# Side-chain substitutions in a minibinder for an InlB B-repeat protein

The surface covered by the binder is made of loops on an InlB B-repeat-containing protein from Paenibacillus. It combines exposed backbone and small polar residues with a few hydrophobic side chains. The target chain used here may be a single domain of that protein.

Target sequence: MGAANVTLYAKWTLNPTYTVTYNGNGSTGGIAPLDSGTYEVGEAVVVLGQGSLVRTGYTFAGWNTLANGTGTNYAAGATLTMGAANVTLYAKWTPNPSYTVTYNGNGSASGSVPVDSEAYEVGETVNVLDKGTLVKEGHTFAGWNTASDGGGTDYA

Starting sequence of the 68-residue minibinder: ERRKKKTEELFEKAKKHLEESLKEQNGGKDVILEFVKKDEYSIVYKYDGKYYEIYKSPKAILITEVEL

Structure prediction before any mutation:
């Protein structure tokens, strides 16, 4: 130190901050929620819910750090500890169960049965198809029935 | 004054987020949002015959399709 009084001033640097971004990951509608916060390393982040995101035929199943679902899973409301990088959370989607309707000519002589290529979830309305080109000589089409002997439920 | 400016920045960020989300959903076409209405906590935009509300809460910004 020289022959004079010296004043020293503290030197400060700003800590880096990072963000969490939510991606719909194949959603068919709605908008992912937006976390407008910024986080330092070690801060706890409360993971958001699905917002208005929807994916037709699927149920939301939380978030994952990788789009293909092989990263770390986070449920809505879970806590994520922030690292030294921005985080993207990808929506996870589970397919809903579905079922089909199949038509049988039940001894028709010619023609093709109608094909319903739709898959139906429980509770969906099924509009029964017309007989198409089915023909059984000497007979008139009288609708569909769930049993081959006509003892089931009738559908026109 | 400063709070109003920060709120406007958050709504602009949310508008951009909505535009990007809709662009992803429409095959990558540019999105032009039509302003409908605004209050202290929300803005409503129209796109492709549908209305979208951007709602600002203390911890999150939520964007929901609404009926007007």
């Amino acid at each position: 130190m020289g022959a004079a009084n010296v004043t020293l001033y503290a030197k400060w640097t700003l800590n880096p901050t990072y963000t969490v971004t939510y991606n719909g990951n194949g959603s068919t509608g709605g908008i992912a929620p937006l976390d407008s916060g910024t986080y330092e390393v070690g801060e706890a982040v409360v993971v958001l819910g699905q917002g208005s995101l929807v994916r037709t035929g699927y149920t939301f199943a939380g978030w994952n750090t990788l789009a293909n679902g092989t990263g770390t899973n986070y449920a809505a409301g879970a806590t994520l500890t922030m690292g030294a990088a921005n985080v993207t959370l990808y929506a996870k989607w589970t397919p809903n169960p579905s079922y089909t309707v199949t038509y049988n000519g039940n001894g028709s002589a010619s023609g093709s049965v109608p094909v319903d290529s739709e898959a139906y979830e429980v509770g969906e309305t099924v509009n029964v198809l017309d007989k198409g080109t089915l023909v059984k000589e000497g007979h008139t089409f009288a609708g569909w029935n769930t049993a081959s002997d006509g003892g089931g439920t009738d559908y026109a | 004054e400063r709070r109003k400016k920060k709120t406007e920045e958050l709504f602009e960020k949310a508008k951009k987020h909505l535009e990007e989300s809709l662009k992803e959903q429409n095959g990558g076409k540019d999105v032009i949002l039509e302003f409908v209405k605004k209050d202290e906590y929300s803005i409503v935009y129209k796109y492709d015959g549908k209305y979208y509300e951007i709602y600002k809460s203390p911890k999150a910004i939520l964007i929901t399709e609404v009926e007007l």

The structures and binding effects described here, however plausible, are computed and not measured.

The binder meets the target through its first helix and fourth strand. Helix residues K13, H17, L18, S21, L22 and Q25 lie along the target loop from G30 to L34. Strand residues A60, I61, I63 and T64 reach the same loop and target L48 and S52. All substitutions are in the binder. Each mutant is made from, and compared with, the best design so far, called the baseline.

## The fourth strand and the helix around target I31

The first mutant is A60->I, at a strand alanine that rests against target L48. Predicted target binding is diminished, and the starting design remains the baseline. The mutant has no reliably modelled position on the target, so its contacts cannot be read. A β-branched side chain may be too bulky for the space beside L48.

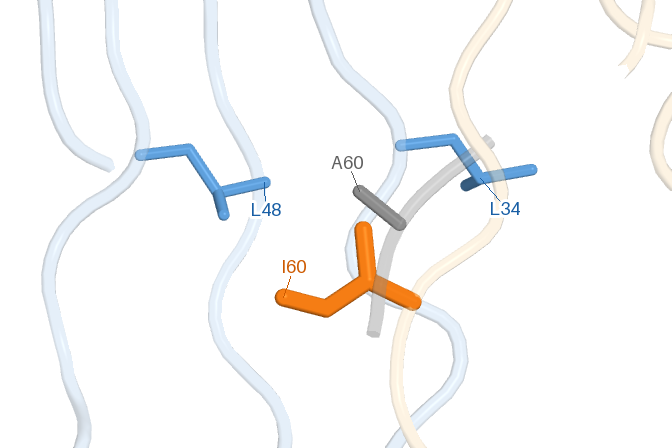
A60->I beside target L34 and L48, with the old side chain in gray, the new one in orange and target residues in blue. The close-ups each come from a single predicted structure, whose polar contacts are dashed; some don't hold up in repeat predictions, and the text doesn't count them.

Binder L18 and I63 both touch target I31, and the backbone of I63 also hydrogen-bonds to target S52. L18->I + I63->Y is predicted to weaken binding and is not kept. No dependable complex emerges. Both replacements retain hydrophobic surface, which suggests that shape matters around I31, although either could be responsible.

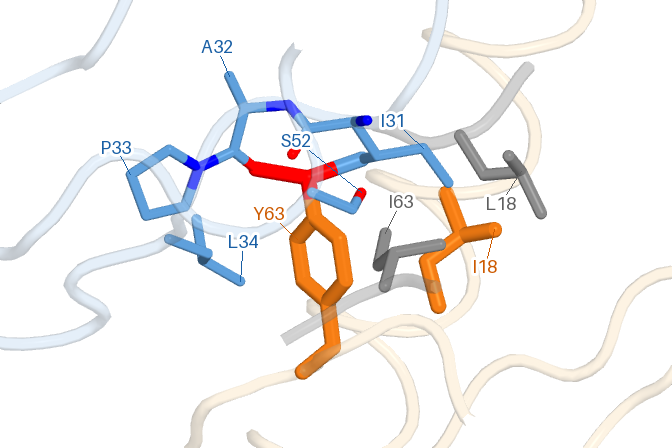
L18->I + I63->Y near target I31, A32, P33, L34 and S52.

L18->Q + Q25->D alters the same leucine and a helix glutamine that hydrogen-bonds to the backbone of target G30. Assessed against the target, the variant shows a predicted loss in affinity and is discarded. Its placement is uncertain. Glutamine is a polar partner for target I31, and aspartate cannot donate a hydrogen bond to a backbone carbonyl; either might contribute.

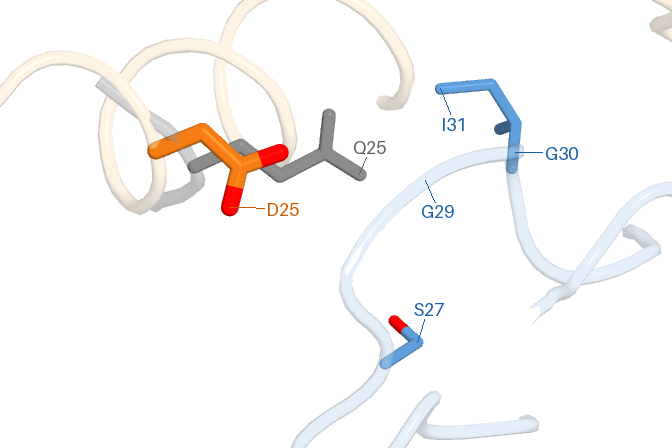
Q25->D laid onto the baseline's pose, near target S27, G29, G30 and I31.

In S21->N + S57->R + T64->P, helix residue S21 originally touches target I31, S57 in the third strand has no lasting contact, and T64 touches target S52. With these substitutions, the binder is expected to hold the target more loosely, so the baseline stands. The model settles on no clear arrangement. Proline removes a backbone NH and could distort the strand, but its effect cannot be separated from the other two.

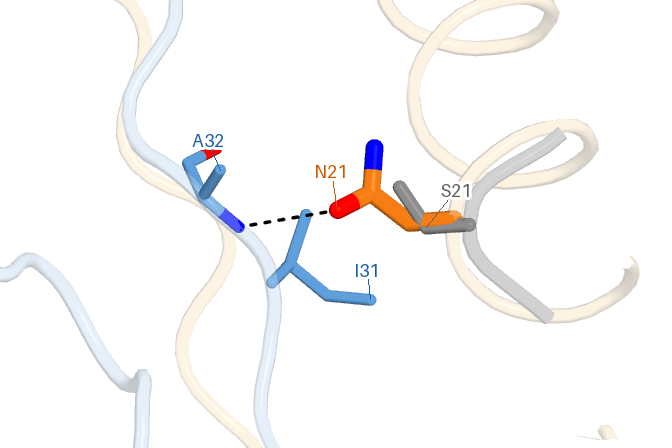
S21->N beside target I31 and A32.

I63->V shortens the strand isoleucine that lies on target I31. Put simply, it is predicted to make the binder stick less tightly, and it is dropped. The complex is poorly defined. Valine keeps the β-branching and can offer the same backbone hydrogen bond, so the missing methyl group may be needed for packing.

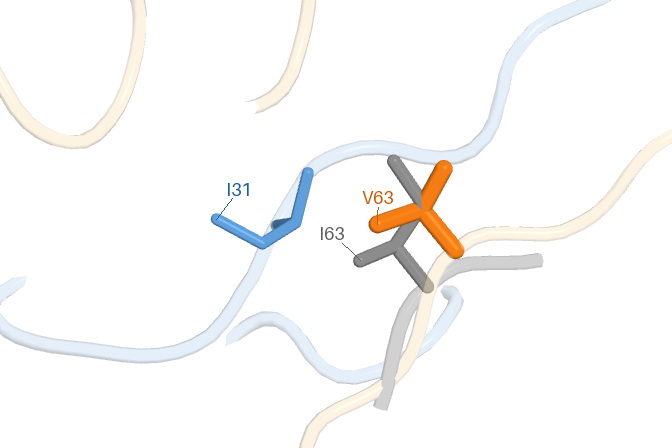
I63->V laid onto the baseline's pose, beside target I31.

Mutant Q25->I replaces the amide that bonds to the backbone of target G30. Computed binding is diminished, and glutamine stays. No trustworthy binding geometry is found. Isoleucine cannot form a side-chain hydrogen bond, a likely drawback opposite a glycine-rich loop that offers mostly backbone.

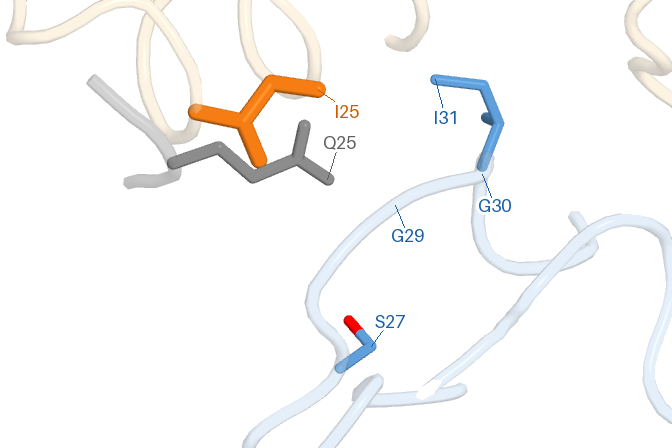
Q25->I near target S27, G29, G30 and I31.

## The helix and strand along target I31 to L34

K13->S + L22->M + I61->W changes three contact residues. Binder K13 touches target L34, L22 touches target I31, and I61 both lies against L34 and pairs with it backbone to backbone. The combination weakens modelled binding and is set aside. The binder cannot be placed with confidence. Serine offers L34 less surface and tryptophan may crowd the strand pairing, but no single cause is isolated.

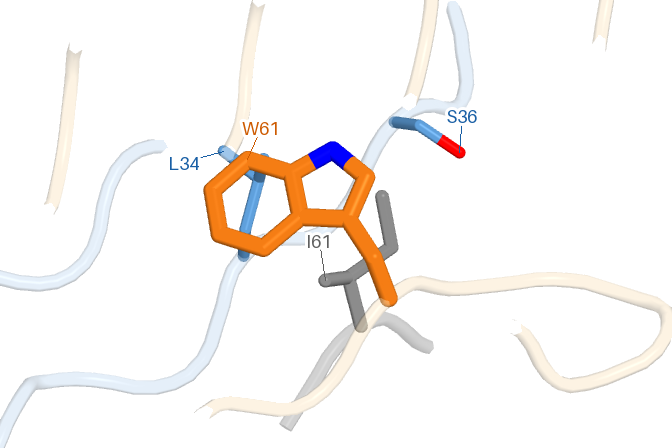
I61->W laid onto the baseline's pose, near target L34 and S36.

Binder H17 hydrogen-bonds to the backbone of target A32 and leans on target L34, while L22 borders target I31. Variant H17->V + L22->F gives a computed loss in affinity and is not carried forward. Its interface is unresolved. Valine cannot reproduce the histidine's hydrogen bond, and the phenylalanine ring may add a problem of fit.

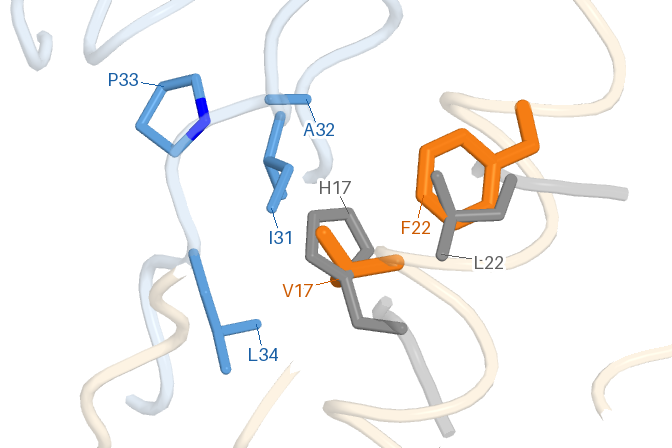
H17->V + L22->F near target I31, A32, P33 and L34.

A14->K + L22->F joins the same leucine substitution to a change at a helix alanine that only grazes target L34. Once both are made, the binder is predicted to bind more loosely, leaving the baseline unchanged. Again there is no credible complex. Lysine may not fit where alanine sits, or the phenylalanine shared with the previous mutant may be the cause.

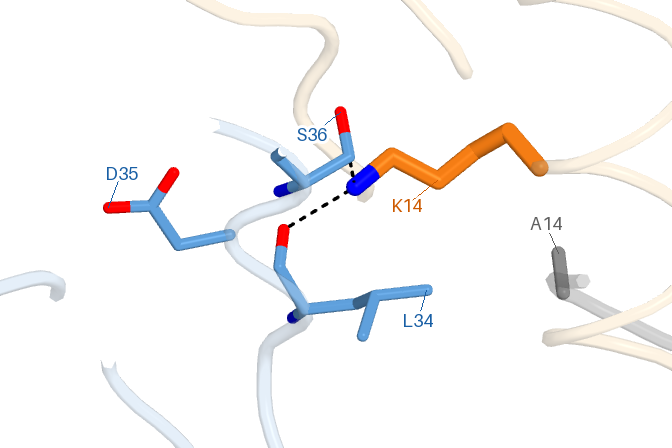
A14->K near target L34, D35 and S36.

Q25->E exchanges the amide bonded to target G30 for a carboxylate of almost the same shape. In the prediction, this makes the binder stick less tightly, and it is rejected. The mutant has no well-defined placement. Since length is conserved, the loss of a hydrogen-bond donor or the added negative charge is the probable explanation.

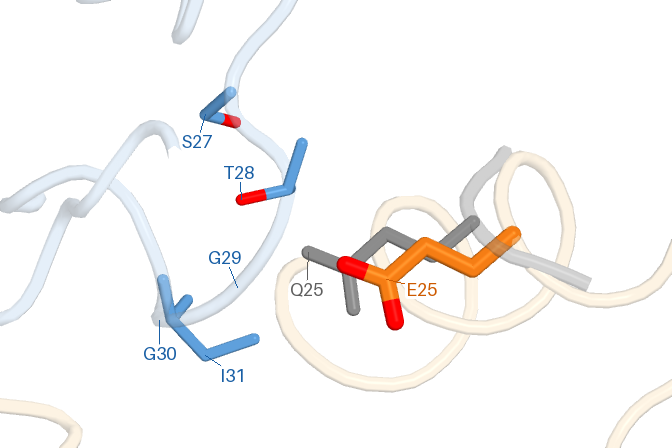
Q25->E laid onto the baseline's pose, along target S27 to I31.

Mutant L22->Y + I61->Q + T64->Q alters residues that touch target I31, L34 and S52, respectively. Expected binding is diminished, and none of the three is retained. The modelled complex is too uncertain to interpret. Glutamine at position 61 would trade a strand-favoring hydrophobic side chain for a polar one, which is one possible cause among several.

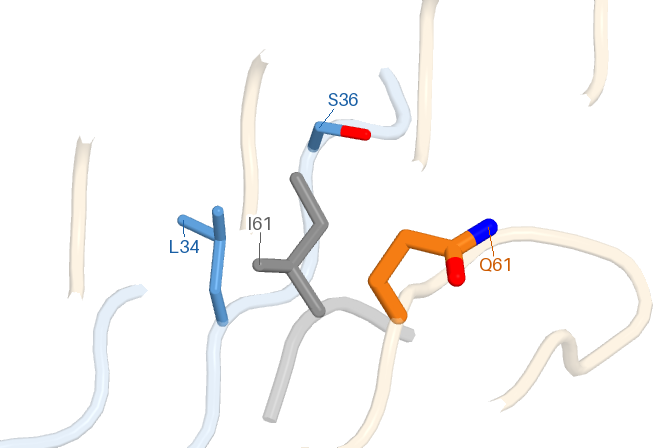
I61->Q near target L34 and S36.

## The helix and binder loop beside target L34 to S36

Helix residue L10 just brushes target S36, L22 contacts target I31, and loop residue K59 is in marginal contact with target L48. L10->R + L22->I + K59->I weakens predicted binding, so the starting design is still the baseline. No reliable interface is available to explain the result. Every mutant that alters L22 has fared worse, but always with other substitutions present.

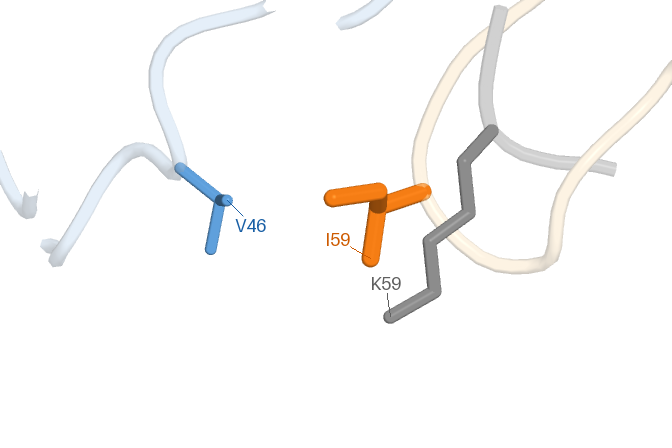
K59->I near target V46.

K13->W replaces the helix lysine whose only contact is target L34. This variant shows a large predicted gain in affinity and becomes the baseline. The tryptophan lies across target L34, D35 and S36. Its broad, rigid ring probably covers the leucine and the adjoining backbone better than a flexible lysine can. In this complex, binder K59 also hydrogen-bonds through its backbone to target S36.

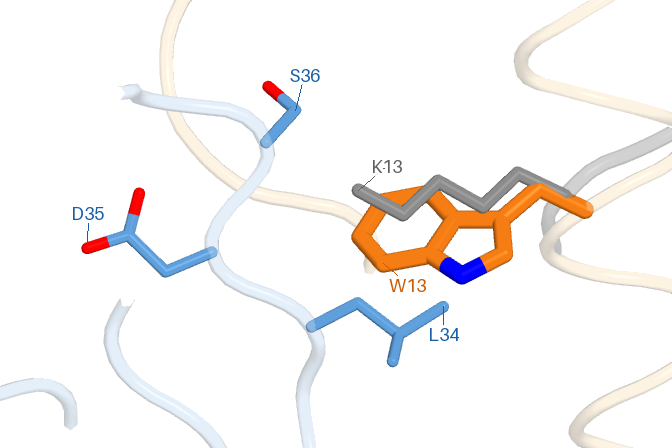
K13->W beside target L34, D35 and S36.

Q25->Y + K59->N + T64->K is built on the W13 baseline. Here Q25 touches target G29 and bonds to the G30 backbone, K59 makes its backbone bonds to target S36, and T64 rests on target S52. With all three adopted, the binder is predicted to bind more tightly, and this is the new baseline.

Binder Y25 lies over target T28, G29 and G30, hydrogen-bonding to S27 and to the backbone of both glycines. N59 loses the bonds to S36 and only skims target D35, while K64 makes little contact with S52. The tyrosine is thus the likeliest source of the gain, though it is not tested alone. Glycines leave room for a flat ring, and tyrosine can donate a side-chain hydrogen bond, unlike aspartate, glutamate or isoleucine.

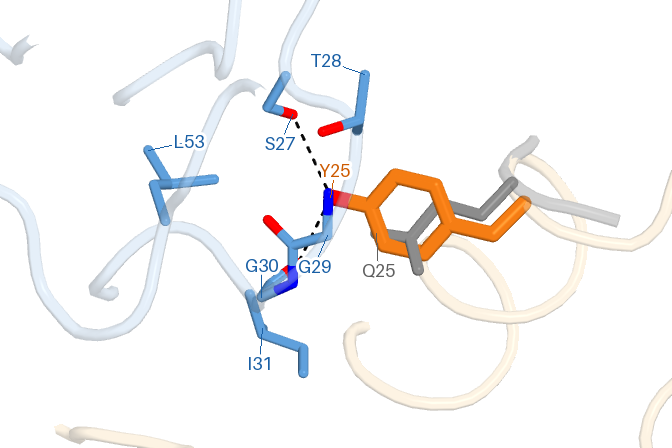
Q25->Y near target S27 to I31 and L53.

A14->E + I61->L changes two neighbors of target L34: the alanine that lightly touches it and the isoleucine that packs and pairs with it. The pair is predicted to make the binder stick far less tightly, and the baseline is kept. The binder no longer has a well-defined position. Glutamate may bring bulk and charge too close to L34, or leucine may support the strand less well than β-branched isoleucine.

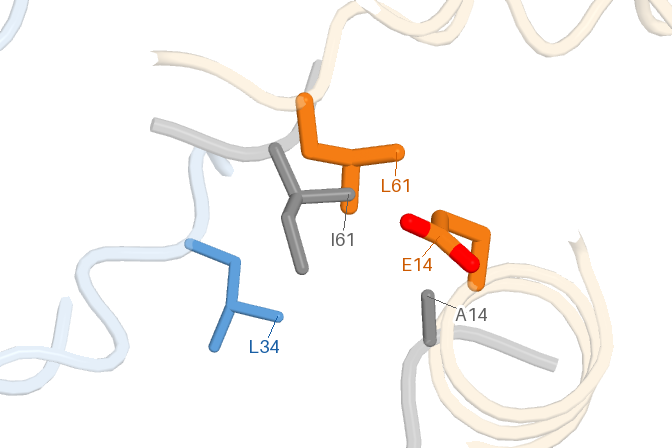
A14->E + I61->L around target L34.

## The central contacts and the two ends of the helix face

Mutant S21->T + L62->Y alters the helix serine on target I31 and a strand leucine that scarcely reaches target P33. Predicted binding is enhanced, and both substitutions enter the baseline. T21 keeps the contact with I31, Y62 now packs against P33, and the backbone of binder N59 regains hydrogen bonding to target S36. Aromatic rings stack well on proline, and threonine offers I31 an extra methyl group, so either or both may help.

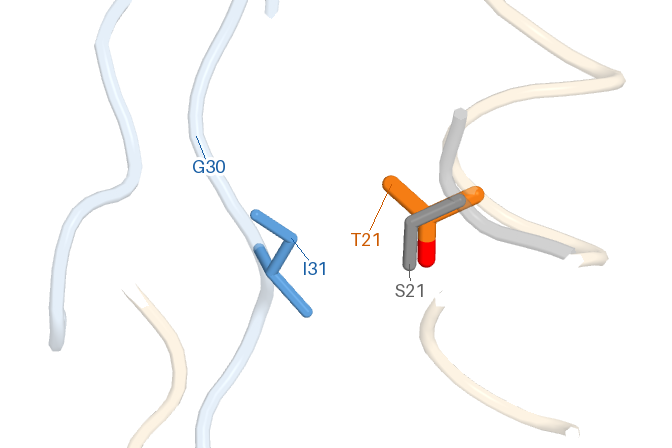
S21->T beside target G30 and I31.

In the baseline, W13 covers target L34 to S36, the binder's loop residue G27 has no persistent contact, and N59 bonds through its backbone to target S36. W13->K + G27->N + N59->E weakens computed binding and is not adopted. K13 only grazes L34, and N27 remains clear of the target. E59 loses the S36 bonds and just reaches target D35. Removal of the ring is a likely cause, and repulsion between the two acidic residues may add to it.

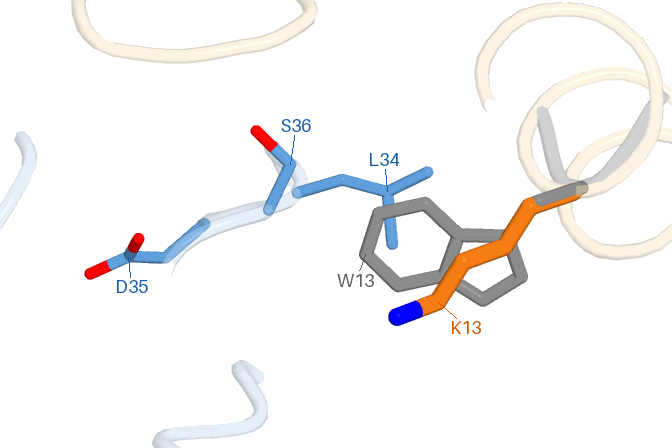
W13->K near target L34, D35 and S36.

Y25->L replaces the tyrosine that covers target T28 to G30 and hydrogen-bonds to S27, G29 and G30. The variant shows a modelled loss in affinity, so tyrosine stays. Leucine touches only T28 and makes none of those bonds. As with isoleucine earlier, hydrophobic bulk alone appears insufficient for this part of the loop.

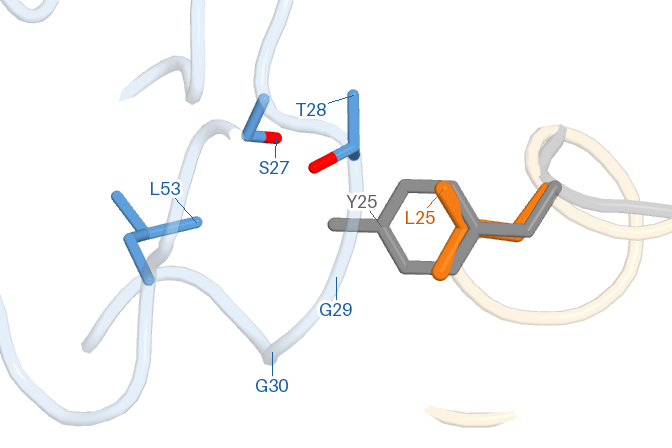
Y25->L near target S27 to G30 and L53.

W13->K, made alone, returns the starting lysine in place of the ring spanning target L34 to S36. The binder is then expected to bind more loosely, and tryptophan is retained. K13 makes only a glancing contact with L34. Binder L10 now packs against target S36, but this does not compensate. The reversal shows that the modelled benefit of tryptophan persists alongside the later substitutions.

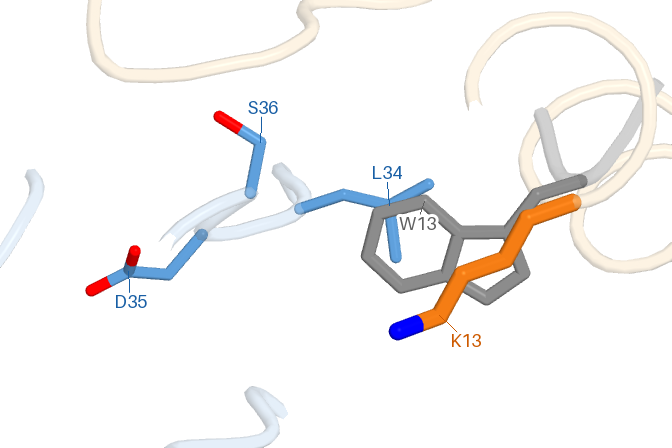
The single substitution W13->K beside target L34, D35 and S36.

## The resulting interface

The best design carries K13->W + S21->T + Q25->Y + K59->N + L62->Y + T64->K. Its interface is modelled with confidence, and its predicted binding is far better than that of the starting design.

Final sequence: ERRKKKTEELFEWAKKHLEETLKEYNGGKDVILEFVKKDEYSIVYKYDGKYYEIYKSPNAIYIKEVEL

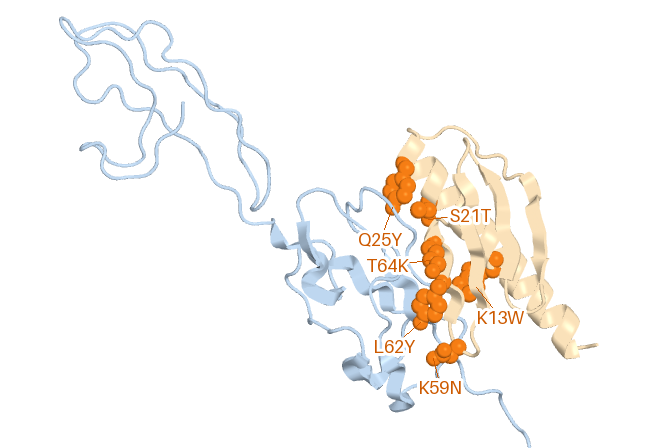
The whole final complex, with the target in pale blue, the binder in pale orange and the side chains that differ from the start as orange spheres.

The predictions favor aromatic rings at both ends of the helix face. Tryptophan at binder position 13 covers target L34 to S36, and tyrosine at 25 combines packing with hydrogen bonds along target S27 to G30. Single substitutions support both choices. Between them, H17 bonds to the backbone of target A32 and joins L18, T21, Y52 and I63 around target I31, which appears to need closely fitting, largely nonpolar surfaces.

On the strand side, the favored design keeps the backbone bonds from N59 to target S36, I61 to target L34 and I63 to target S52. It has a small alanine at 60 against target L48, isoleucines at 61 and 63, and tyrosine at 62 on target P33. The benefit of Y62 is seen only together with T21.

The predictions argue against lysine at 13, acidic or purely aliphatic residues at 25, isoleucine at 60 and valine at 63. Charged residues at 14, proline at 64 and replacements of H17, L18, L22 or I61 are also disfavored, but less certainly, because each appears only in combination with other substitutions.